Client: What is the target, and where does the binder sit on it?

Consultant: It is an HTH cro/C1-type domain-containing protein from Pseudomonadota. The site combines an extended loop with neighboring helices, and mixes hydrophobic side chains with charged ones.

Client: Here is the target's sequence: MFNIGRMELARKRQRLTAKALAERAGISPVTLSRVVNGQQIPDEDTVDGLVRALGFPREFFFRDDAAPISADAASFRSLTAMSARERDAALAAGSLAFEMSAWVRERFVLPQPDLLDLSHERDPAGAARALRQHWAIGERPISHMIKLLETKGVRVFSLAENTKNVDAFSCWHDGEPYVFLNTFKTTERSRFDAAHELAHLVLHKHGGPNQGRAAELEAHAFASSFLMPHDDVVATIPFVRSLDQLVLAKKRWGVSVAALAHRLHRIGRISDWNYRTFCIQINKRFGTNEPDGLPPERSAIWQRVLTELWREGVTRRHVAARLDIPEAELDNLLFGLTGDVSPPSVGGSSLRLVR

The starting design is this 83-residue minibinder: SHITKIELPPGLSFDELISIFRRAKDKIPGDRFIYHKKLGHGVYELENGELMIVQVKREGNKYILEIENKRLVRIMREVLAER

Folding the sequences together gives this model.
């Protein structure tokens, strides 16, 4: 039976209004309204029009309900800046990620979630230390944030959304933690966003919205402390002397020079005046660029899974087909994470043999 | 090729097998472990990109581990010697 919930997911994913969908499908808005409300069963011509207009495989619309992500349950840092259309499209992509994750888990055993529940912790810096201790990281710099998360069982996907309104979001689904990263940002920003979302997963796990300003301040403090541990910062920078010193030193923690300056201010190592002076100098000297920027971080897990699927003759195209989604939607979920801007459109086993 | 075979105790479930592999993972810094259910092998991927592979065969009610990597053999034997 044609699934209206699946139609709505595809419509939201394609950023179409109900009116625009009706126009593309060649049906009246009244007919579409009746179908959506359960007042009319769509005939074959109506189904064909909707399928063509939405660009998803026909089989997608005849699957069981997809698990939605409620905007209230998601940790959207910039939801108030997003249009409803942008938000709904991102949440729809999240639902598709759950299905990809479930499909992969039927075929592979993946790393188990290993996150602490720190929702009772009142001190975000203390929570960051506790998680580092739990993971036996000590005070060492985090060499690769995405790989760390994946090693600890976090499912990391892309927000292949070229929009300034979405940095990242995270949620729990079926006992697994998910993080969706905007892969168009500098690596330093993406690393901070990943740590910020980790904060939401460990501090704000329990029910209800965690979208308030207080929750965001806690997540920022956690992320800063997690990436830049107090004792390591103080040992590395015993005296703050210049912006050039900070440009060199920030590389140790894989953060932006601005994030390091902010950290030094928050831990009392520079005055308000010096901090503001650094901020002015950073803006004048670098603008929106990050000096000595890191190369992009990639997914180790999805790269490995795709490689192992290739060993049994299963290509990205086959995975998209099994999920009944366009190959482009699979590409969007992994954009910037698998080291390929455009995934292979052909499953050529001969490419493996060249190695 | 020098493939080491390690015979596991009889009657282990699949979940118990995976538990053994995860205990071995805990002894390998920074690795990510996945298991390919169809092909019957586990892959430990180290931070430097090095792979250590364990193939799983079944003989009667026993799992047999086949491992080429000597480091993984040592780690697996340590895990199996623990309770």
């Amino acid at each position: 039976m044609f699934n209206i919930g699946r139609m709505e997911l595809a419509r939201k994913r394609q950023r179409l209004t109900a009116k625009a969908l009706a126009e593309r499908a060649g049906i009246s808005p009244v007919t579409l309204s009746r179908v959506v409300n359960g007042q009319q069963i769509p005939d074959e011509d109506t189904v064909d029009g909707l399928v063509r207009a939405l660009g998803f495989p026909r089989e997608f619309f005849f699957r069981d309900d997809a698990a939605p992500i409620s905007a209230d349950a998601a940790s959207f840092r910039s939801l108030t800046a997003m249009s409803a259309r942008e938000r709904d499209a991102a949440l729809a992509a999240g639902s598709l990620a759950f299905e990809m994750s479930a499909w992969v888990r039927e075929r592979f055993v993946l790393p188990q979630p290993d996150l602490l529940d720190l929702s009772h912790e009142r001190d975000p810096a203390g929570a960051a230390r506790a998680l580092r201790q739990h993971w036996a990281i000590g005070e060492r710099p985090i060499s690769h944030m995405i790989k760390l998360l994946e090693t600890k069982g976090v499912r990391v996907f892309s927000l292949a959304e070229n929009t300034k309104n979405v940095d990242a979001f995270s949620c729990w689904h079926d006992g697994e933690p998910y993080v969706f990263l905007n892969t168009f940002k500098t690596t330093e920003r993406s690393r901070f966003d990943a740590a910020h979302e980790l904060a939401h997963l460990v501090l704000h796990k329990h029910g209800g919205p965690n979208q308030g300003r207080a929750a965001e301040l806690e997540a920022h403090a956690f992320a800063s402390s997690f990436l830049m541990p107090h004792d390591d910062v103080v040992a590395t920078i015993p005296f703050v002397r210049s912006l050039d010193q900070l440009v060199l030193a920030k590389k140790r923690w894989g953060v932006s020079v601005a994030a390091l300056a902010h950290r030094l201010h928050r831990i009392g190592r520079i005055s308000d005046w010096n901090y503001r002076t650094f901020c002015i100098q950073i803006n004048k000297r670098f603008g929106t660029n990050e000096p000595d920027g890191l190369p992009p971080e990639r997914s180790a897990i999805w790269q490995r899974v795709l490689t192992e699927l290739w060993r049994e003759g299963v290509t990205r195209r086959h995975v998209a087909a099994r999920l009944d989604i366009p190959e482009a939607e699979l590409d969007n979920l992994l954009f910037g994470l698998t080291g390929d801007v455009s995934p292979p459109s052909v499953g050529g086993s001969s490419l493996r043999l060249v190695r | 090729s020098h493939i080491t075979k390690i015979e596991l105790p009889p009657g282990l479930s699949f979940d118990e097998l995976i538990s053994i592999f995860r205990r071995a993972k805990d002894k390998i810094p920074g690795d990510r472990f996945i298991y390919h259910k169809k092909l019957g092998h586990g892959v430990y991927e180290l931070e430097n990109g090095e792979l250590m592979i364990v193939q799983v065969k079944r003989e009667g009610n026993k799992y047999i581990l086949e491992i080429e990597n000597k480091r993984l053999v040592r780690i697996m034997r340590e895990v199996l010697a623990e309770r």

Consultant: The structures and the effects on binding are all computed rather than measured, so they may be mistaken.

Client: The first step is K37I, in a binder loop. What happens?

Consultant: K37I is predicted to bind far more weakly. Lys37 lies against the target's Glu106, Arg107 and Phe108, hydrogen-bonds to the backbone of Arg105, and pairs its own backbone with that of Arg107. With isoleucine, the binder has no reliable placement. A short, branched side chain probably cannot supply lysine's reach or polar tip. The start remains the working design.

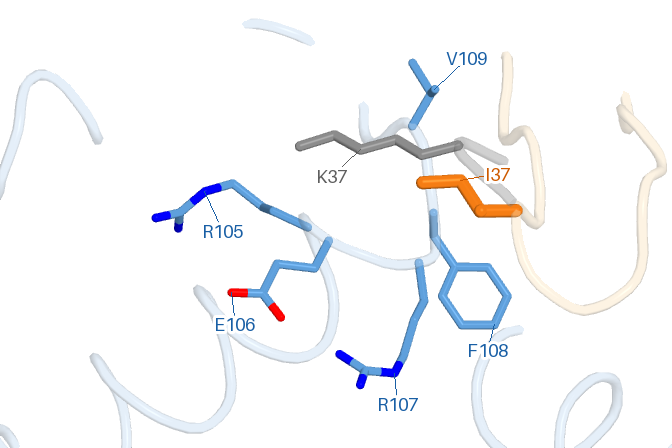
K37I is shown beside target residues Arg105 to Val109, with the old side chain gray, the new one orange and the target's residues blue. Only one of the repeated predictions is pictured each time, with dashes for its possible hydrogen bonds; only those that persist from model to model count as bonds in the text.

Client: What about Y35I, in the binder's second strand?

Consultant: Y35I is expected to hurt badly. Tyr35 rests on the target's Val109, and their backbones share a hydrogen bond. The variant yields no trustworthy complex. Isoleucine generally suits strands, so the missing aromatic ring is the likelier problem.

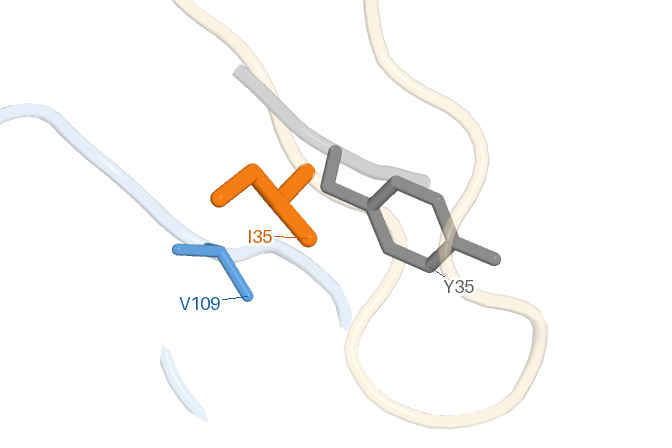
Y35I is overlaid on the earlier pose, next to the target's Val109.

Client: And H36R, next door?

Consultant: H36R is predicted to be very harmful. His36 fits against the target's Phe108, Glu308 and Glu312, hydrogen-bonding to Glu312 and the backbone of Glu308. Arginine might seem a match for two glutamates, yet it leaves the docking uncertain. This spot may need a compact ring more than a positive charge.

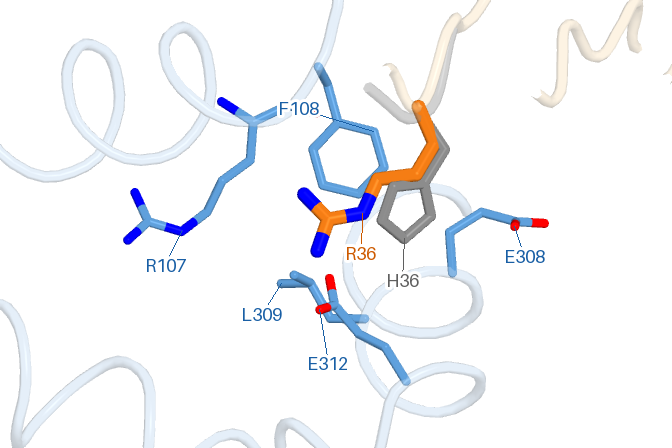
H36R is overlaid on the earlier pose, near the target's Phe108, Glu308 and Glu312.

Client: How does Y35Q fare?

Consultant: With Y35Q, the design is predicted to bind much worse, and no clear binding mode emerges. Glutamine could in principle keep the backbone bond to the target's Val109, but its flexible, polar side chain is presumably a poor replacement for a ring lying against valine.

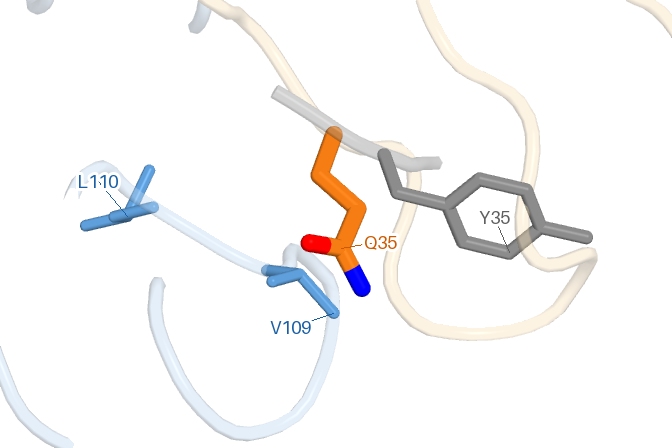
Y35Q is set on the earlier pose, beside the target's Val109 and Leu110.

Client: What does F14Y do in the binder's first helix?

Consultant: F14Y is expected to hurt a great deal. Phe14 also touches the target's Val109, and with tyrosine the complex cannot be modelled with confidence. The only addition is a hydroxyl, which may be crowded or lack a polar partner in this greasy patch.

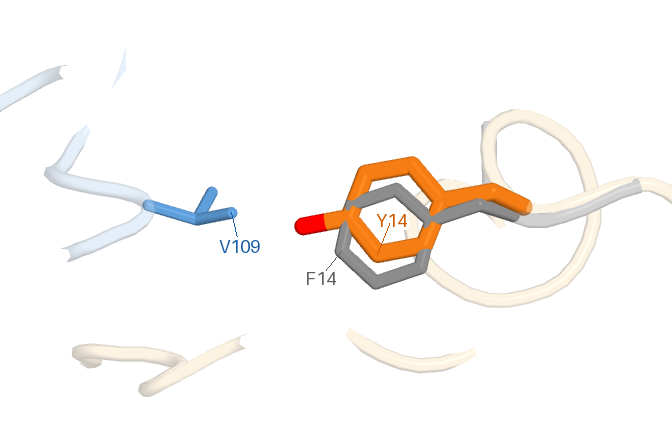
F14Y is set on the earlier pose, with the target's Val109.

Client: And I34Q, back in the second strand?

Consultant: The I34Q variant is predicted to bind far more weakly. Ile34 nestles among the target's Phe108, Leu110 and Arg304, bridging the loop and a helix. Glutamine gives no dependable arrangement, plausibly because an amide is costly to bury among nonpolar atoms.

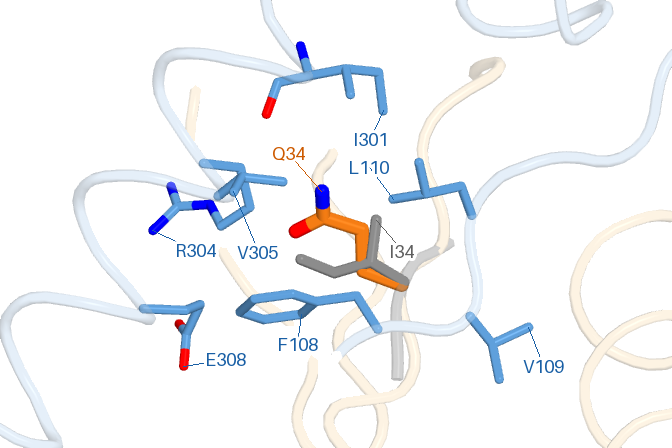
I34Q is overlaid on the earlier pose, among target residues including Phe108, Leu110 and Arg304.

Client: What comes of G30R?

Consultant: G30R is predicted to be very harmful. Gly30, in a binder loop, only grazes the target's Thr151, so its contacts do not explain why the variant has no settled placement. The loop may need glycine's backbone freedom, or lack room for arginine.

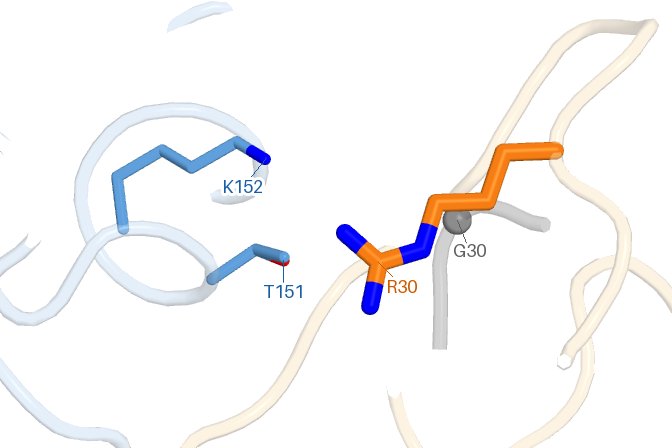
G30R is set on the earlier pose, near the target's Thr151 and Lys152.

Client: How about E45Q, in the binder's third strand?

Consultant: E45Q is expected to help, and it enters the working design. Glu45 forms a salt bridge with the target's Arg304, whereas neutral Gln45 simply leans on it. Elsewhere, the binder's Arg22 gains a hydrogen bond to target Gln112, while its Ile34 and His41 reach target Val305 and Arg311, respectively. A better overall fit may outweigh the lost charge pair, though the local contact alone does not explain the gain.

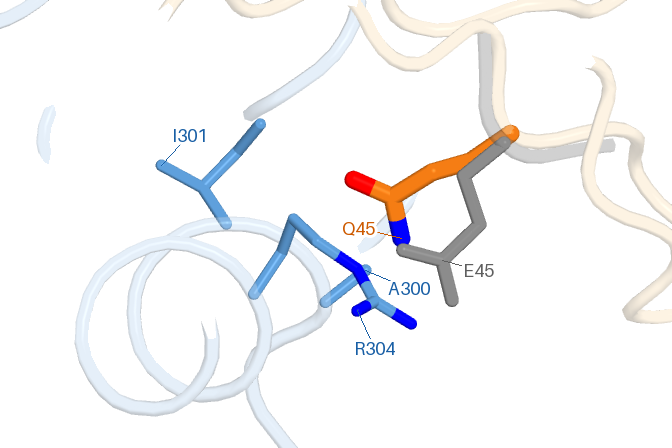
E45Q appears with the target's Ala300, Ile301 and Arg304.

Client: On that background, what does K37A do?

Consultant: K37A is predicted to bind much worse. In the working design, Lys37 runs along target residues Arg105 to Phe108, bonding to their backbone. With alanine, no convincing complex forms in the model. Since isoleucine also fares poorly, the likely issue is the loss of lysine's length and amino group.

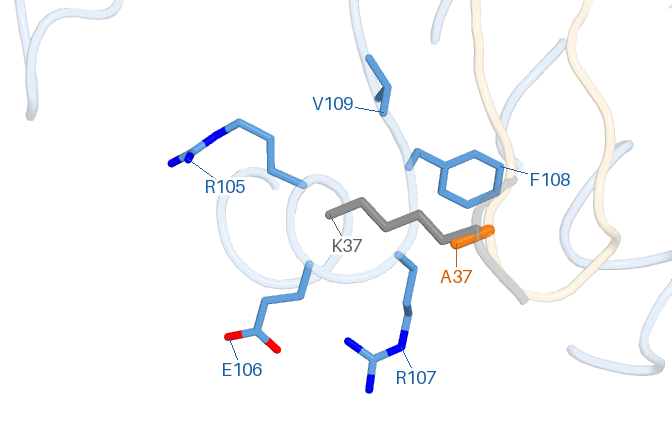
K37A is overlaid on the earlier pose, along target residues Arg105 to Val109.

Client: And F33I, in the second strand?

Consultant: F33I is expected to hurt severely. Phe33 only brushes the target's Val109, Leu110 and Pro111, yet isoleucine leaves the binder's position unresolved. Such faint contacts cannot account for that. Perhaps the ring supports the binder's own fold, holding this strand in place.

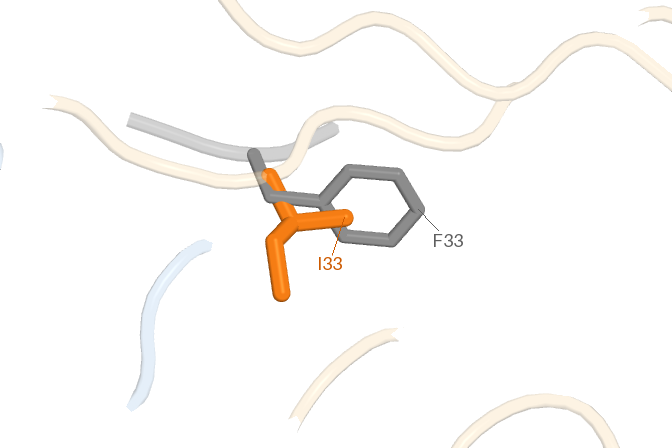
F33I is set on the earlier pose, with no target residue close enough to draw.

Client: What is the effect of H41R, in the third strand?

Consultant: H41R is predicted to bind more tightly, and the mutation is carried forward. His41 hydrogen-bonds to the target's Glu308 and touches Arg311. Arg41 makes a salt bridge with Glu308 and still lies against Arg311, while the binder's Val43 gains contact with Glu308. The new attraction apparently outweighs having two positive charges close together. The same substitution is harmful at binder position 36, so a nearby glutamate is not enough by itself.

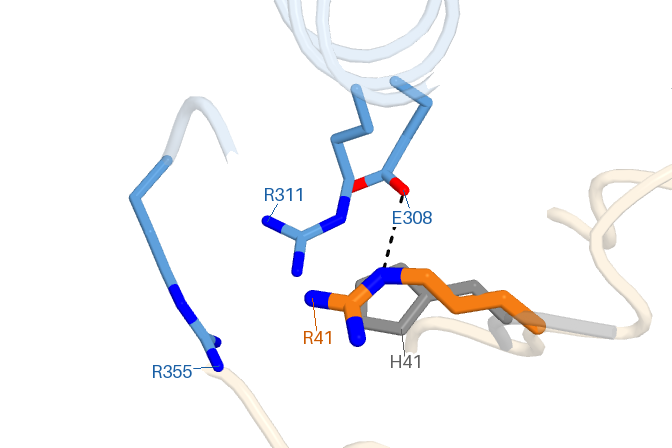
H41R appears with the target's Glu308, Arg311 and Arg355.

Client: What about F33Y?

Consultant: F33Y is predicted to be very harmful. Tyrosine skims the target's Val109, Leu110 and Pro111 just as phenylalanine does. The binder's Arg22 loses its hydrogen bond to the backbone of target Leu110, but that need not be the cause. Together with F33I, this suggests a snug space within the binder that suits an unsubstituted ring. Phe33 stays.

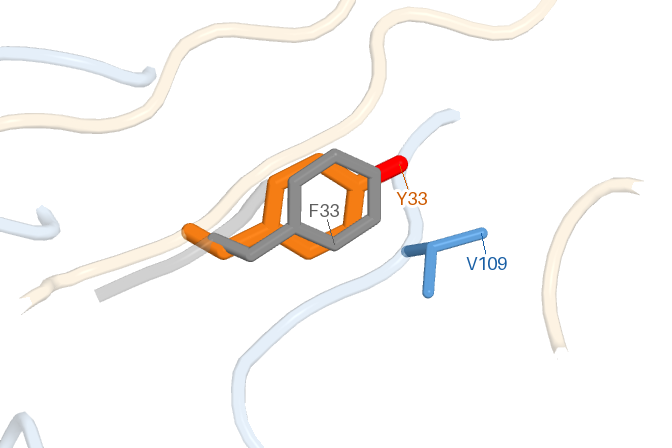
F33Y is shown near the target's Val109.

Client: And Y35F?

Consultant: Y35F is predicted to be harmless, with no clear gain, so Tyr35 stays. Phenylalanine keeps both the backbone bond and the side-chain contact with the target's Val109. The binder's Arg32 and Gln45 pick up contacts with target Pro111 and Arg304, respectively, and its Ile34 loses target Val305. Set beside isoleucine and glutamine, this implies that the ring matters and the hydroxyl is dispensable.

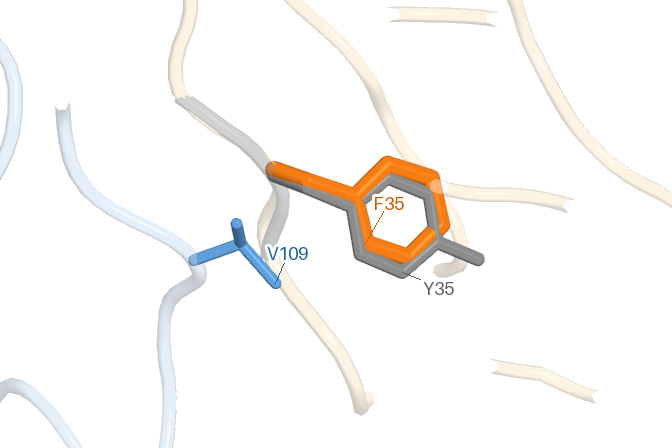
Y35F is shown against the target's Val109.

Client: What does K38R change, in the loop after that strand?

Consultant: With K38R, the design is predicted to bind about as well as before. Lys38 forms a salt bridge with the target's Glu312, and arginine keeps it while adding some packing there. Either positive side chain seems to serve, and the working design retains lysine.

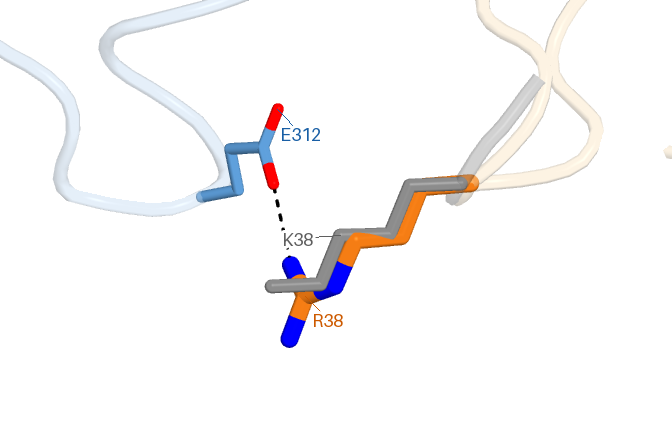
K38R appears beside the target's Glu312.

Client: How does I34N turn out?

Consultant: I34N is expected to hurt greatly. Ile34 here contacts the target's Phe108, Leu110, Arg304 and Val305, and with asparagine the binder finds no reliable seat. Amides of two different lengths both do badly, which points to a need for hydrophobic bulk.

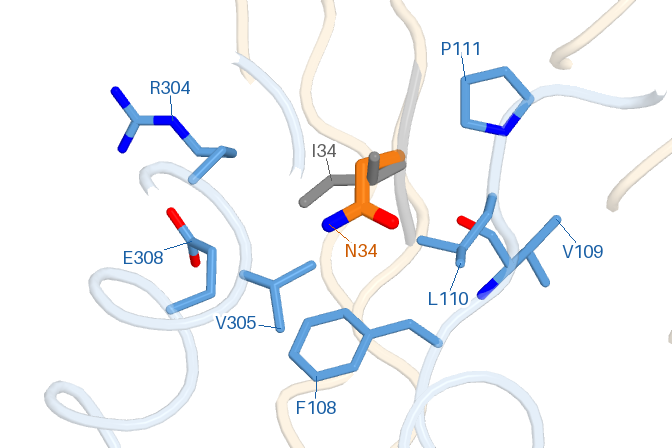
I34N is overlaid on the earlier pose, among target residues including Phe108, Leu110, Arg304 and Val305.

Client: And R32F, in the same strand?

Consultant: R32F is predicted to bind better, and it joins the working design. Arg32 touches the target's Lys147, Thr151, Ala300 and Ile301 and hydrogen-bonds to Thr151, but puts its positive charge near that of Lys147. Phe32 lies on the target's Ala300, Ile301 and Arg304. The binder's Asp31 now makes a salt bridge with Lys147 and a backbone hydrogen bond to Thr151, although its Ile34 loses touch with target Val305. The benefit probably comes from covering a nonpolar patch while trading repulsion for attraction.

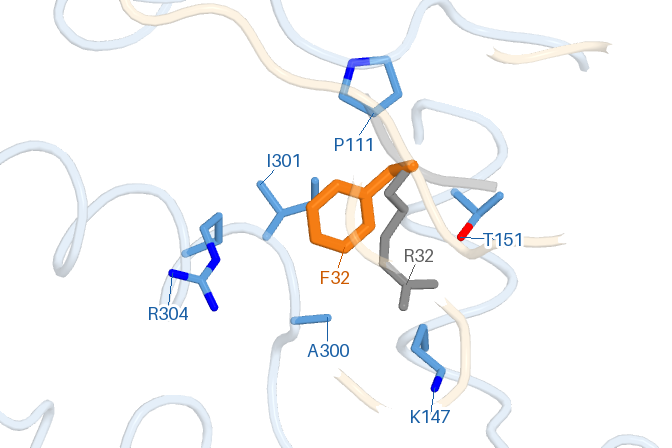
R32F is shown with the target's Pro111, Lys147, Thr151, Ala300, Ile301 and Arg304.

Client: What about R22A, in the first helix?

Consultant: R22A is expected to make little difference, and it is not adopted. Arg22 hydrogen-bonds to the target's Gln112 and the backbone of Leu110, whereas alanine makes no lasting contact. Those bonds may be worth little more than bonds to water. This also argues against blaming the lost Leu110 bond for the F33Y result.

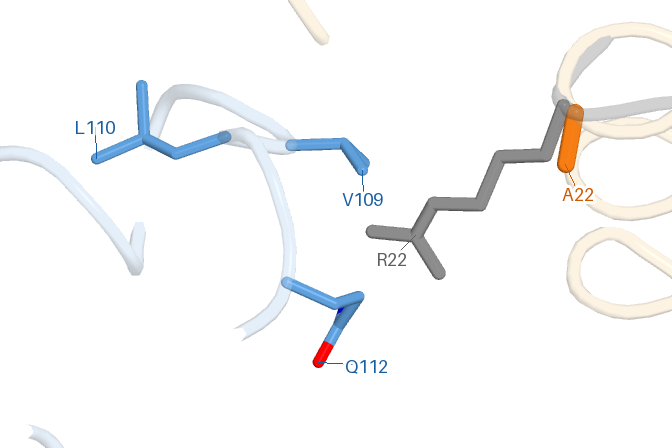
R22A appears with the target's Val109, Leu110 and Gln112.

Client: Which design comes out best overall?

Consultant: The one carrying E45Q, H41R and R32F, which is predicted to bind far better than the start. Its modelled interface is confident, and in it the binder's Gln45 hydrogen-bonds to the target's Arg304. Its sequence is: SHITKIELPPGLSFDELISIFRRAKDKIPGDFFIYHKKLGRGVYQLENGELMIVQVKREGNKYILEIENKRLVRIMREVLAER

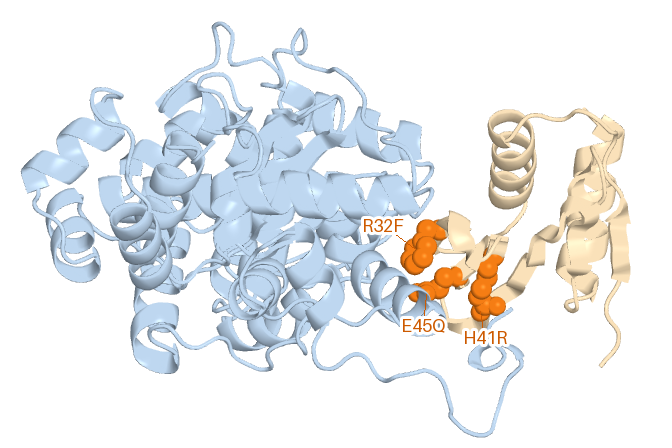
The whole final complex is shown with the target pale blue, the binder pale orange and the side chains that differ from the start as orange spheres.

Client: So what does this target want from a binder?

Consultant: The predictions favor a strand and adjoining loop that pair with the target's backbone at Arg107 and Val109. Binder positions 34 to 37 carry the center: hydrophobic isoleucine at 34, an aromatic ring at 35, histidine at 36 and lysine at 37. The binder's Phe14 helps cover target Val109, and its Gly30 and Phe33 appear important despite scant contact.

Around that center, they favor phenylalanine at 32 against target Ala300 and Ile301, arginine at 41 facing target Glu308, neutral glutamine at 45 beside target Arg304, and lysine or arginine at 38 for target Glu312. Position 22 tolerates alanine. They argue against amides at 34, losing the ring at 33 or 35, adding a hydroxyl at 14 or 33, short nonpolar side chains at 37, and arginine at 30 or 36.